Tuning a minibinder for a Vibrio protein

The target is a conserved phage C-terminal domain-containing protein from the Vibrio harveyi group. Its binding site is formed by helices and loops toward the N-terminal end of the chain.

Target sequence: MTTALIKKFVMMPLSTFESDSFNGLSLGAKELLWVILAKYNGSNNGQLDVSWDNCKKSIPARRAGTFERSKAELLKSGLLVATESATEEHHTKQTFGLNWVNNRFSDDHFECASRVLDYLNAKRKELYSKLSLRHRDMRAVESNLRSIRIIMRQGYTEDQIKIVIDHLVQYWGESEKMRSYLTVPTIFNTAKFESKLDNALHWKDNHSGN

Starting binder, 75 residues: MDALEAMVKMMEKAKANGEPVEDVLSMFIAFIKASIDQFTKEDKEEFIEELDALGEEYPEFKEQFEKLKEIVKSS

The two are predicted to dock like this:
Amino acid sequence: MTTALIKKFVMMPLSTFESDSFNGLSLGAKELLWVILAKYNGSNNGQLDVSWDNCKKSIPARRAGTFERSKAELLKSGLLVATESATEEHHTKQTFGLNWVNNRFSDDHFECASRVLDYLNAKRKELYSKLSLRHRDMRAVESNLRSIRIIMRQGYTEDQIKIVIDHLVQYWGESEKMRSYLTVPTIFNTAKFESKLDNALHWKDNHSGN
Amino acid sequence: MDALEAMVKMMEKAKANGEPVEDVLSMFIAFIKASIDQFTKEDKEEFIEELDALGEEYPEFKEQFEKLKEIVKSS
């Protein structure tokens, strides 16, 4: 079971953390930004409390002056914006918002692993449909997605992985016993993946020509 | 993307660019310290388990994940 704090809060898109705005920040400003992200809960953008008292126990800065310089960096960069208070009461603190919150991550191993799992399930479904058998998807749970990411982390491309899947669906699809091997743990075994790729590339060369 | 995914991507980028991975770790320590009052005992246990899983997935960053575990355990 994953906590709501760990899994639902932080949406920093690839474009933001690759941006000149982010990478031009001092370490202190980057640390402060992460503290602000820790306080973001999905519903409180524009209402964030960015004060020395609220941040001081979390950041390495030992003095309010250092904190204020980091906060000024964030405001100048445009990553943090001052917002109007939700109330007109004289006692309301200045509130802040994160300027990129609605962006989504687009190109990484996490998205690629999801696409690979979808591809495997589509090929399994196609195979089982031809045999008039019922198909159940491999679930999109973290253990499955992580296994795929580990293979990608070893330098295998999405295209190479798809070639392996194509070959194994054809080769293992011949019998009930062999079809049972079309699972994420079996296919994405790090000790055996290189040989699976070699076999799949050989198979593809003999079926695709060049 | 969740906070752990973002941290991993930042560490990968830092390594690829020849920048200190420890700067990314410093950012995430600040993140944990800002969050820790909201962690139940179960939340801490789950977080430690996820850090262990990340250490298996990213052995090149295992030392950093171990440091993060120590921050959680000491809280």

At the outset, binder helix 1 lies against target F17, F22 and W34, while helix 2 runs along the target helix from L27 to A38. All structures and binding effects here are computed, not measured. Each step edits the best design so far.

1. Is the A30->Q variant expected to be a stronger or weaker binder than the starting design? Prediction: Far weaker. Binder A30, in helix 2, only grazes target E31, V35 and S58. With glutamine, the binder cannot be placed reliably on the target, so there are no new contacts to inspect. A plausible inference is that the space admits a methyl group but not a long amide. Alanine stays.

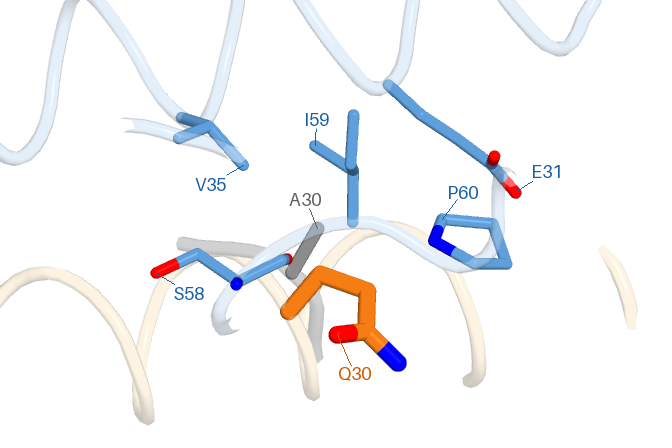
A30->Q near target E31, V35 and S58, with the old side chain gray, the new one orange and target residues blue. Only one of the repeated predictions is pictured each time, with dashes for its possible hydrogen bonds; the text counts only contacts that most of the models share.

2. With K13->R/D43->E, does the modelled binder become less sticky toward the target? Prediction: No, it becomes stickier. In helix 1, binder K13 rests on target F17 and hydrogen-bonds to its backbone. R13 still rests there, but its broad guanidinium group forms a salt bridge with target E18 and a hydrogen bond to target N23. In helix 3, binder D43 brushes target T3 and I6, whereas E43 finds no lasting partner in this model. The binder also shifts, and its M1 gains a backbone hydrogen bond with target M12. Arginine looks the likelier contributor, but neither edit is tested alone. Both are carried forward.

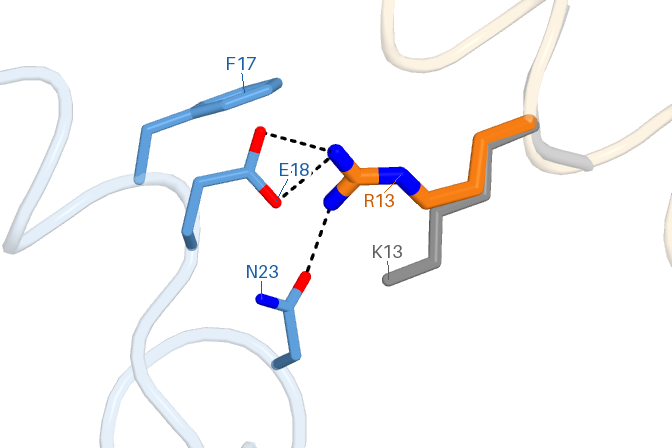
K13->R with target F17, E18 and N23, the old binder overlaid on the new pose.

3. Is the M27->I variant predicted to be a poorer binder than the best design so far? Prediction: No, it is a better one. Both side chains sit in helix 2 against target L27, K30, E31 and W34, so the contacts alone do not explain the gain. Branched, less flexible isoleucine may fill the same space while giving up less freedom of motion. The edit is kept.

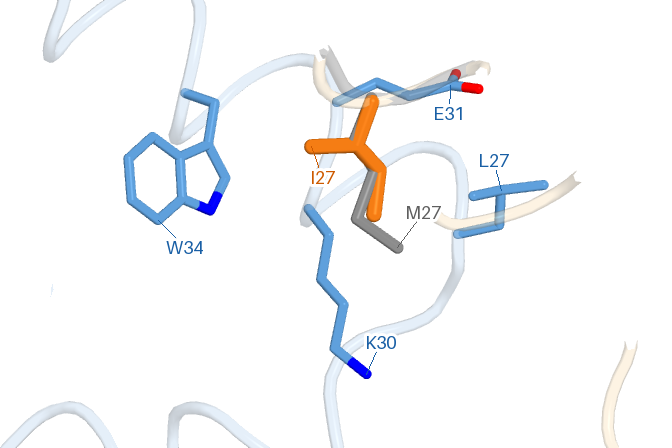
M27->I among target L27, K30, E31 and W34.

4. How does A3->G/M10->L compare with the best design so far? Prediction: It probably underperforms. Both edits lie in helix 1. Binder A3 skims target F9 and W34, G3 skims target V10 and W34, and L10 retains methionine's contacts with target F17, F22 and W34. Glycine may loosen the helix, or leucine may fit those rings less well; the two cannot be separated here. Neither is kept.

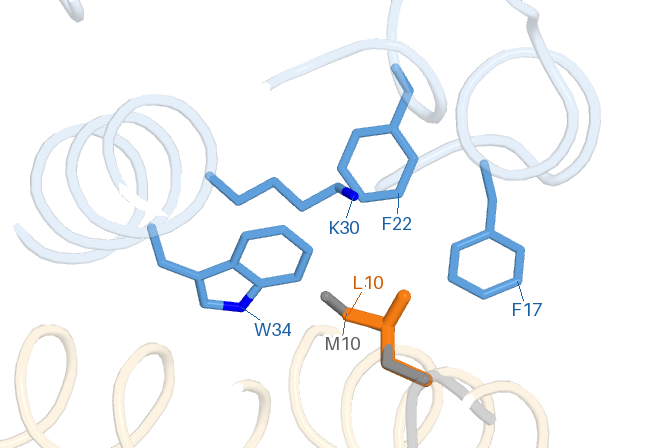
M10->L beside target F17, F22, K30 and W34.

5. Is D2->T expected to reinforce the interaction? Prediction: No, it likely undermines it. Binder D2, in the opening loop, leans on target M11, which threonine hardly reaches. Farther off, binder A30 gains contact with target E31, while binder S26 loses its hydrogen bond to that glutamate. The cost may therefore be partly indirect. Aspartate stays.

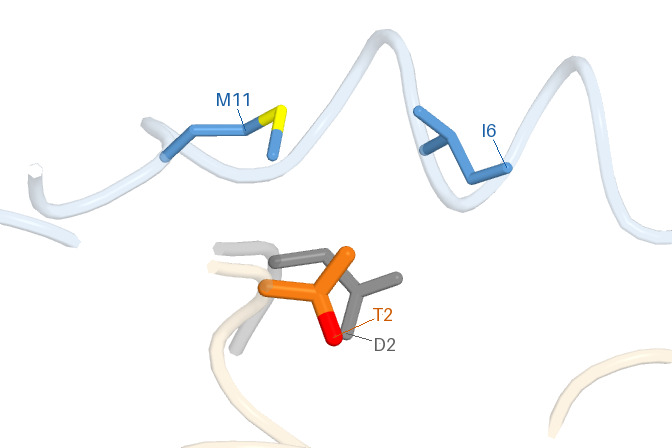
D2->T near target I6 and M11.

6. Is the K9->N variant computed to bind more strongly or more weakly than the best design so far? Prediction: Neither, it is about on par. Lysine and asparagine both lie against target F17 from helix 1, suggesting that this contact needs neither a positive charge nor a long chain. The edit is not adopted.

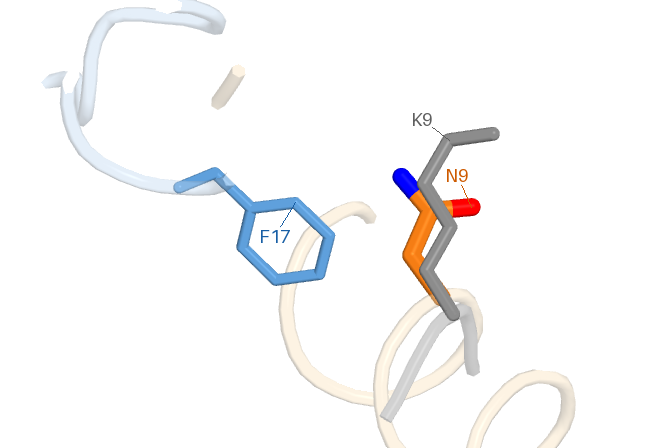
K9->N beside target F17.

7. With Q38->T, does the modelled binder lose stickiness? Prediction: No, it is about equally sticky. Binder Q38, at the end of helix 2, just brushes target K8. T38 hydrogen-bonds to that lysine through its backbone, and binder E43 also comes against it. These additions bring no clear benefit, and glutamine stays.

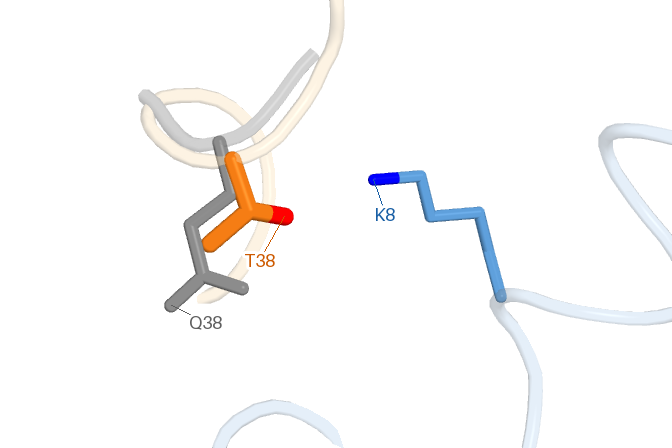
Q38->T beside target K8.

8. Is the E66->D variant expected to be a poorer binder than the best design so far? Prediction: No, a roughly equivalent one. Neither residue has a stable target contact from helix 4, so shortening the side chain while keeping its charge probably leaves the interface alone. E66 stays.

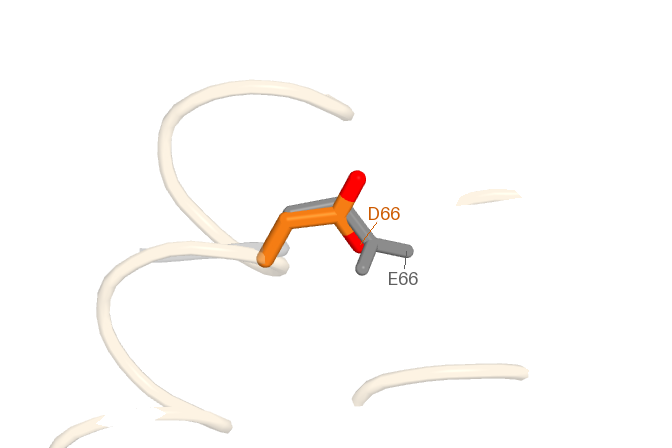
E66->D, with no target residue near enough to draw.

9. How does D23->W fare against the best design so far? Prediction: It probably does worse. Tryptophan, like aspartate, meets target L27 from helix 2. However, binder I27 loses contact with that leucine, and binder S26 loses its hydrogen bond to target E31. New contacts from binder A30 to target E31 and binder E50 to target T2 apparently fail to compensate. The bulky ring may unseat this part of the helix, and the edit is dropped.

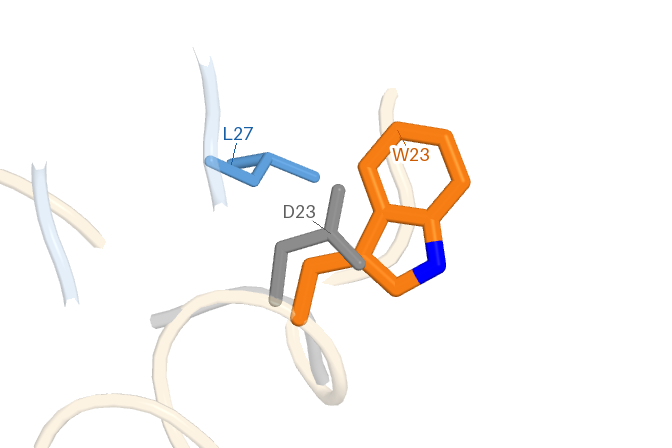
D23->W beside target L27.

10. Is S35->A/D37->E predicted to reinforce the interaction? Prediction: No, it likely leaves it as is. In helix 2, binder S35 grazes target F9 and A38, while A35 settles against F9. Binder D37 has no regular partner, but the longer E37 forms a salt bridge with target K39. Exposed salt bridges often gain little over hydration, which may apply here. Neither edit is kept.

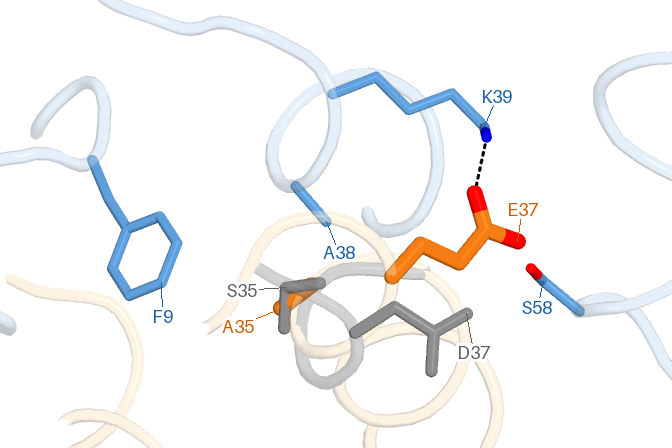
S35->A/D37->E with target F9, A38, K39 and S58.

11. Is the F47->W variant modelled as stronger or weaker than the best design so far? Prediction: Neither, it is about level. In helix 3, binder F47 rests on target L5, whereas W47 meets target K8 and the pose moves. Binder M1 switches its backbone hydrogen bond from target M12 to V10, binder A3 gains one with target K8, and binder R13 presses against target N23. Meanwhile, binder F39 leaves target L5 and F9. Gains and losses seem to cancel, and F47 stays.

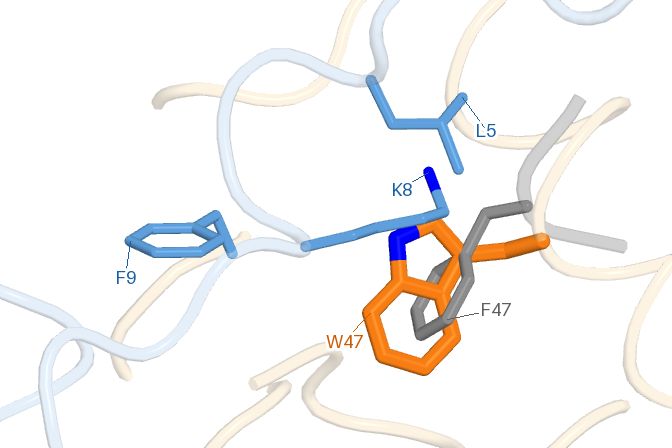
F47->W with target L5, K8 and F9.

12. With Q38->E, is the binder expected to become less sticky? Prediction: No, it stays about as sticky. As with threonine, a glancing contact from this helix 2 position to target K8 becomes a backbone hydrogen bond. Binder L4 also meets target M1. Similar outcomes for glutamine, threonine and glutamate suggest that the side chain matters little. Q38 remains.

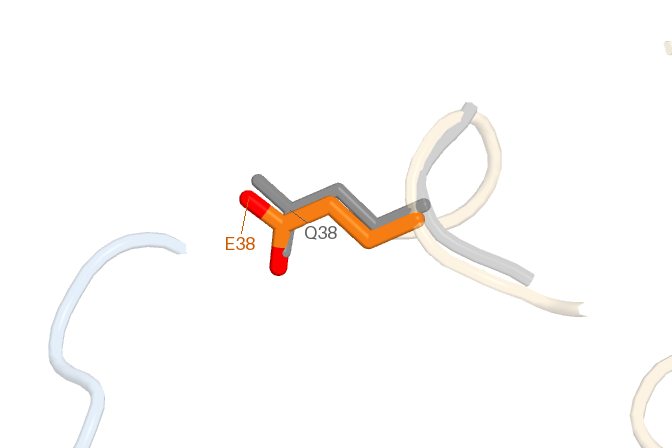
Q38->E, with no target residue within drawing range.

13. Is the A6->M/M7->W variant computed to be a poorer binder than the best design so far? Prediction: No, a comparable one. In helix 1, binder M6 adds target M12 to alanine's contacts with F17 and W34, and binder W7 reaches target W34, where M7 has no settled contact. Binder M1, A3 and R13 gain contacts with target L14, M11 and the F17 backbone, respectively. But binder M1 loses its backbone bond to target M12, and binder F28 leaves target W34. The added bulk appears to trade contacts evenly, and neither edit is kept.

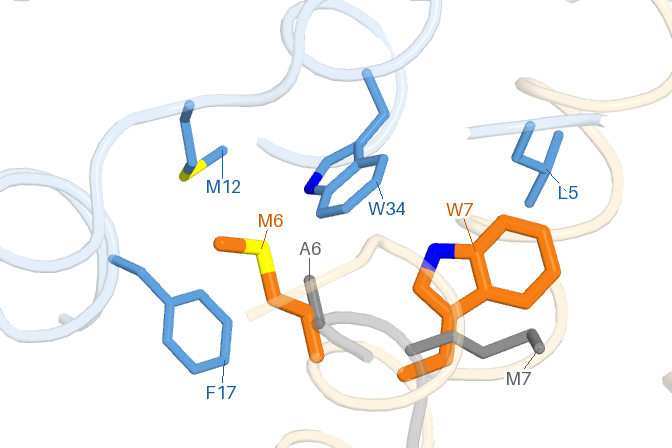
A6->M/M7->W with target L5, M12, F17 and W34.

14. How does F31->W measure up to the best design so far? Prediction: It probably matches it. Binder F31, in helix 2, contacts target F9, W34 and A38. Tryptophan holds on to W34 and A38, but both it and binder F39 part from target F9. The site seems to tolerate a larger ring without rewarding it. F31 stays.

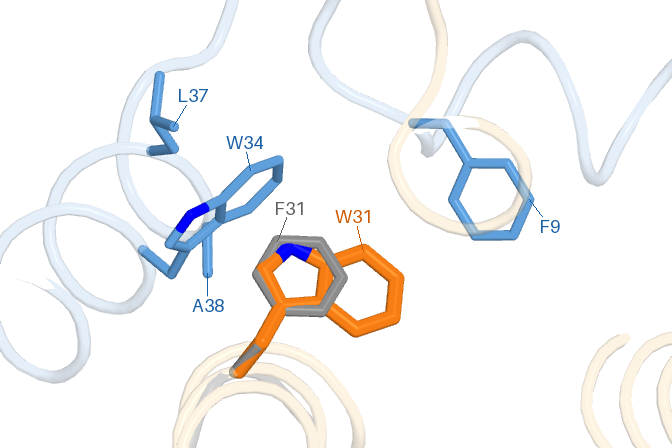
F31->W among target F9, W34, L37 and A38.

15. Is S26->N/F28->I expected to strengthen the interaction? Prediction: No, it likely undermines it severely. In helix 2, the hydrogen bond from binder S26 to target E31 dwindles to a faint touch with asparagine, and isoleucine loses F28's contact with target W34. Binder I27 and K33 also leave target L27 and S58, respectively, although binder A3 and M7 reach target W34 and binder L4 reaches target F9. Helix 2 appears less well seated, and either edit could be responsible. Both are dropped.

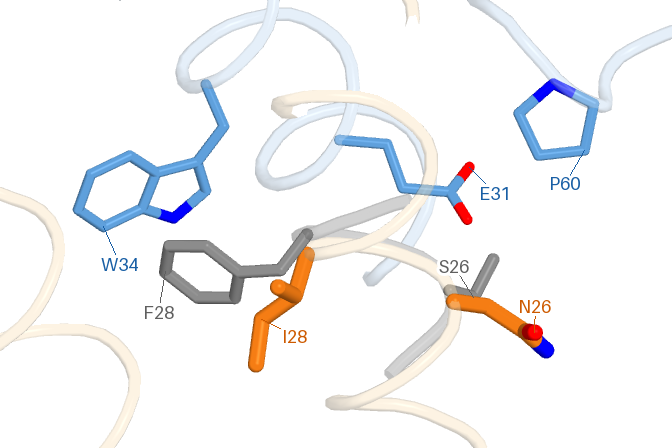
S26->N/F28->I with target E31, W34 and P60.

16. Is the S35->E/E50->P variant predicted to be stronger or weaker than the best design so far? Prediction: Far weaker. In helix 2, binder E35 presses on target A38 and K39, where serine only skims F9 and A38. In helix 3, proline loses binder E50's contact with target M1 and its hydrogen bond to the target T2 backbone. Binder A3 and A30 gain contacts with target W34 and E31, respectively, but binder S26 loses its bond to E31. Proline may distort its helix, or glutamate may crowd the interface. Neither is isolated, and neither is kept.

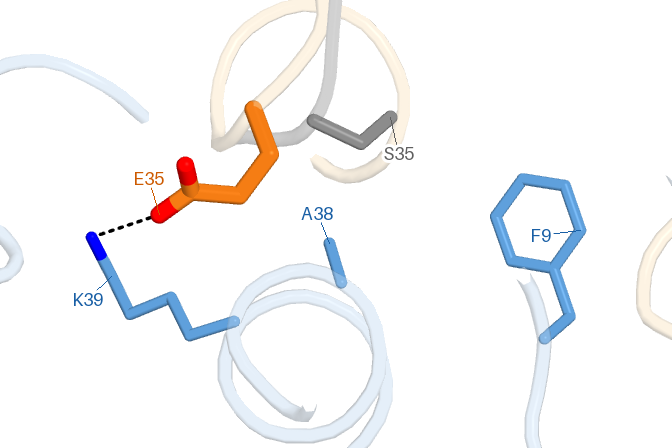
S35->E near target F9, A38 and K39.

The best design overall carries K13->R/M27->I/D43->E. It is predicted to bind far better than the start, with a confidently modelled interface.

Final sequence: MDALEAMVKMMERAKANGEPVEDVLSIFIAFIKASIDQFTKEEKEEFIEELDALGEEYPEFKEQFEKLKEIVKSS

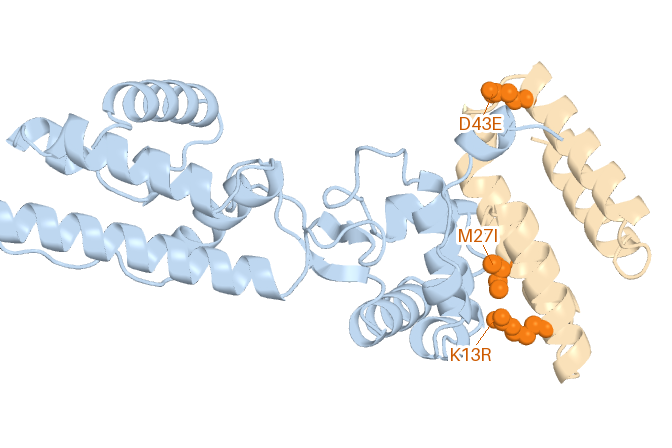
The final complex, with the target pale blue, the binder pale orange and side chains that differ from the start as orange spheres.

The predictions favor a hydrophobic face around target F17 and W34, supplied by binder A6, M10, I27, F28 and F31. Isoleucine over methionine at position 27 is the only gain traced to a single edit, while position 31 accepts either aromatic tried. Binder F39 and F47 extend this face to target L5.

Around it, the predictions favor well-placed polar groups: binder R13 reaching target E18 and N23, binder E46 and E50 engaging target T2, and binder S26 hydrogen-bonding to target E31. Every variant that loses that serine bond fares worse, though none tests it alone. Binder E43 also forms a salt bridge with target K8 in the final model.

They also favor keeping binder position 30 small and D2 in place, and avoiding a bulky ring at position 23. Glycine or proline in the contacting helices is suspect, although each appears only in a paired edit. Extra contacts alone do not ensure better predicted binding.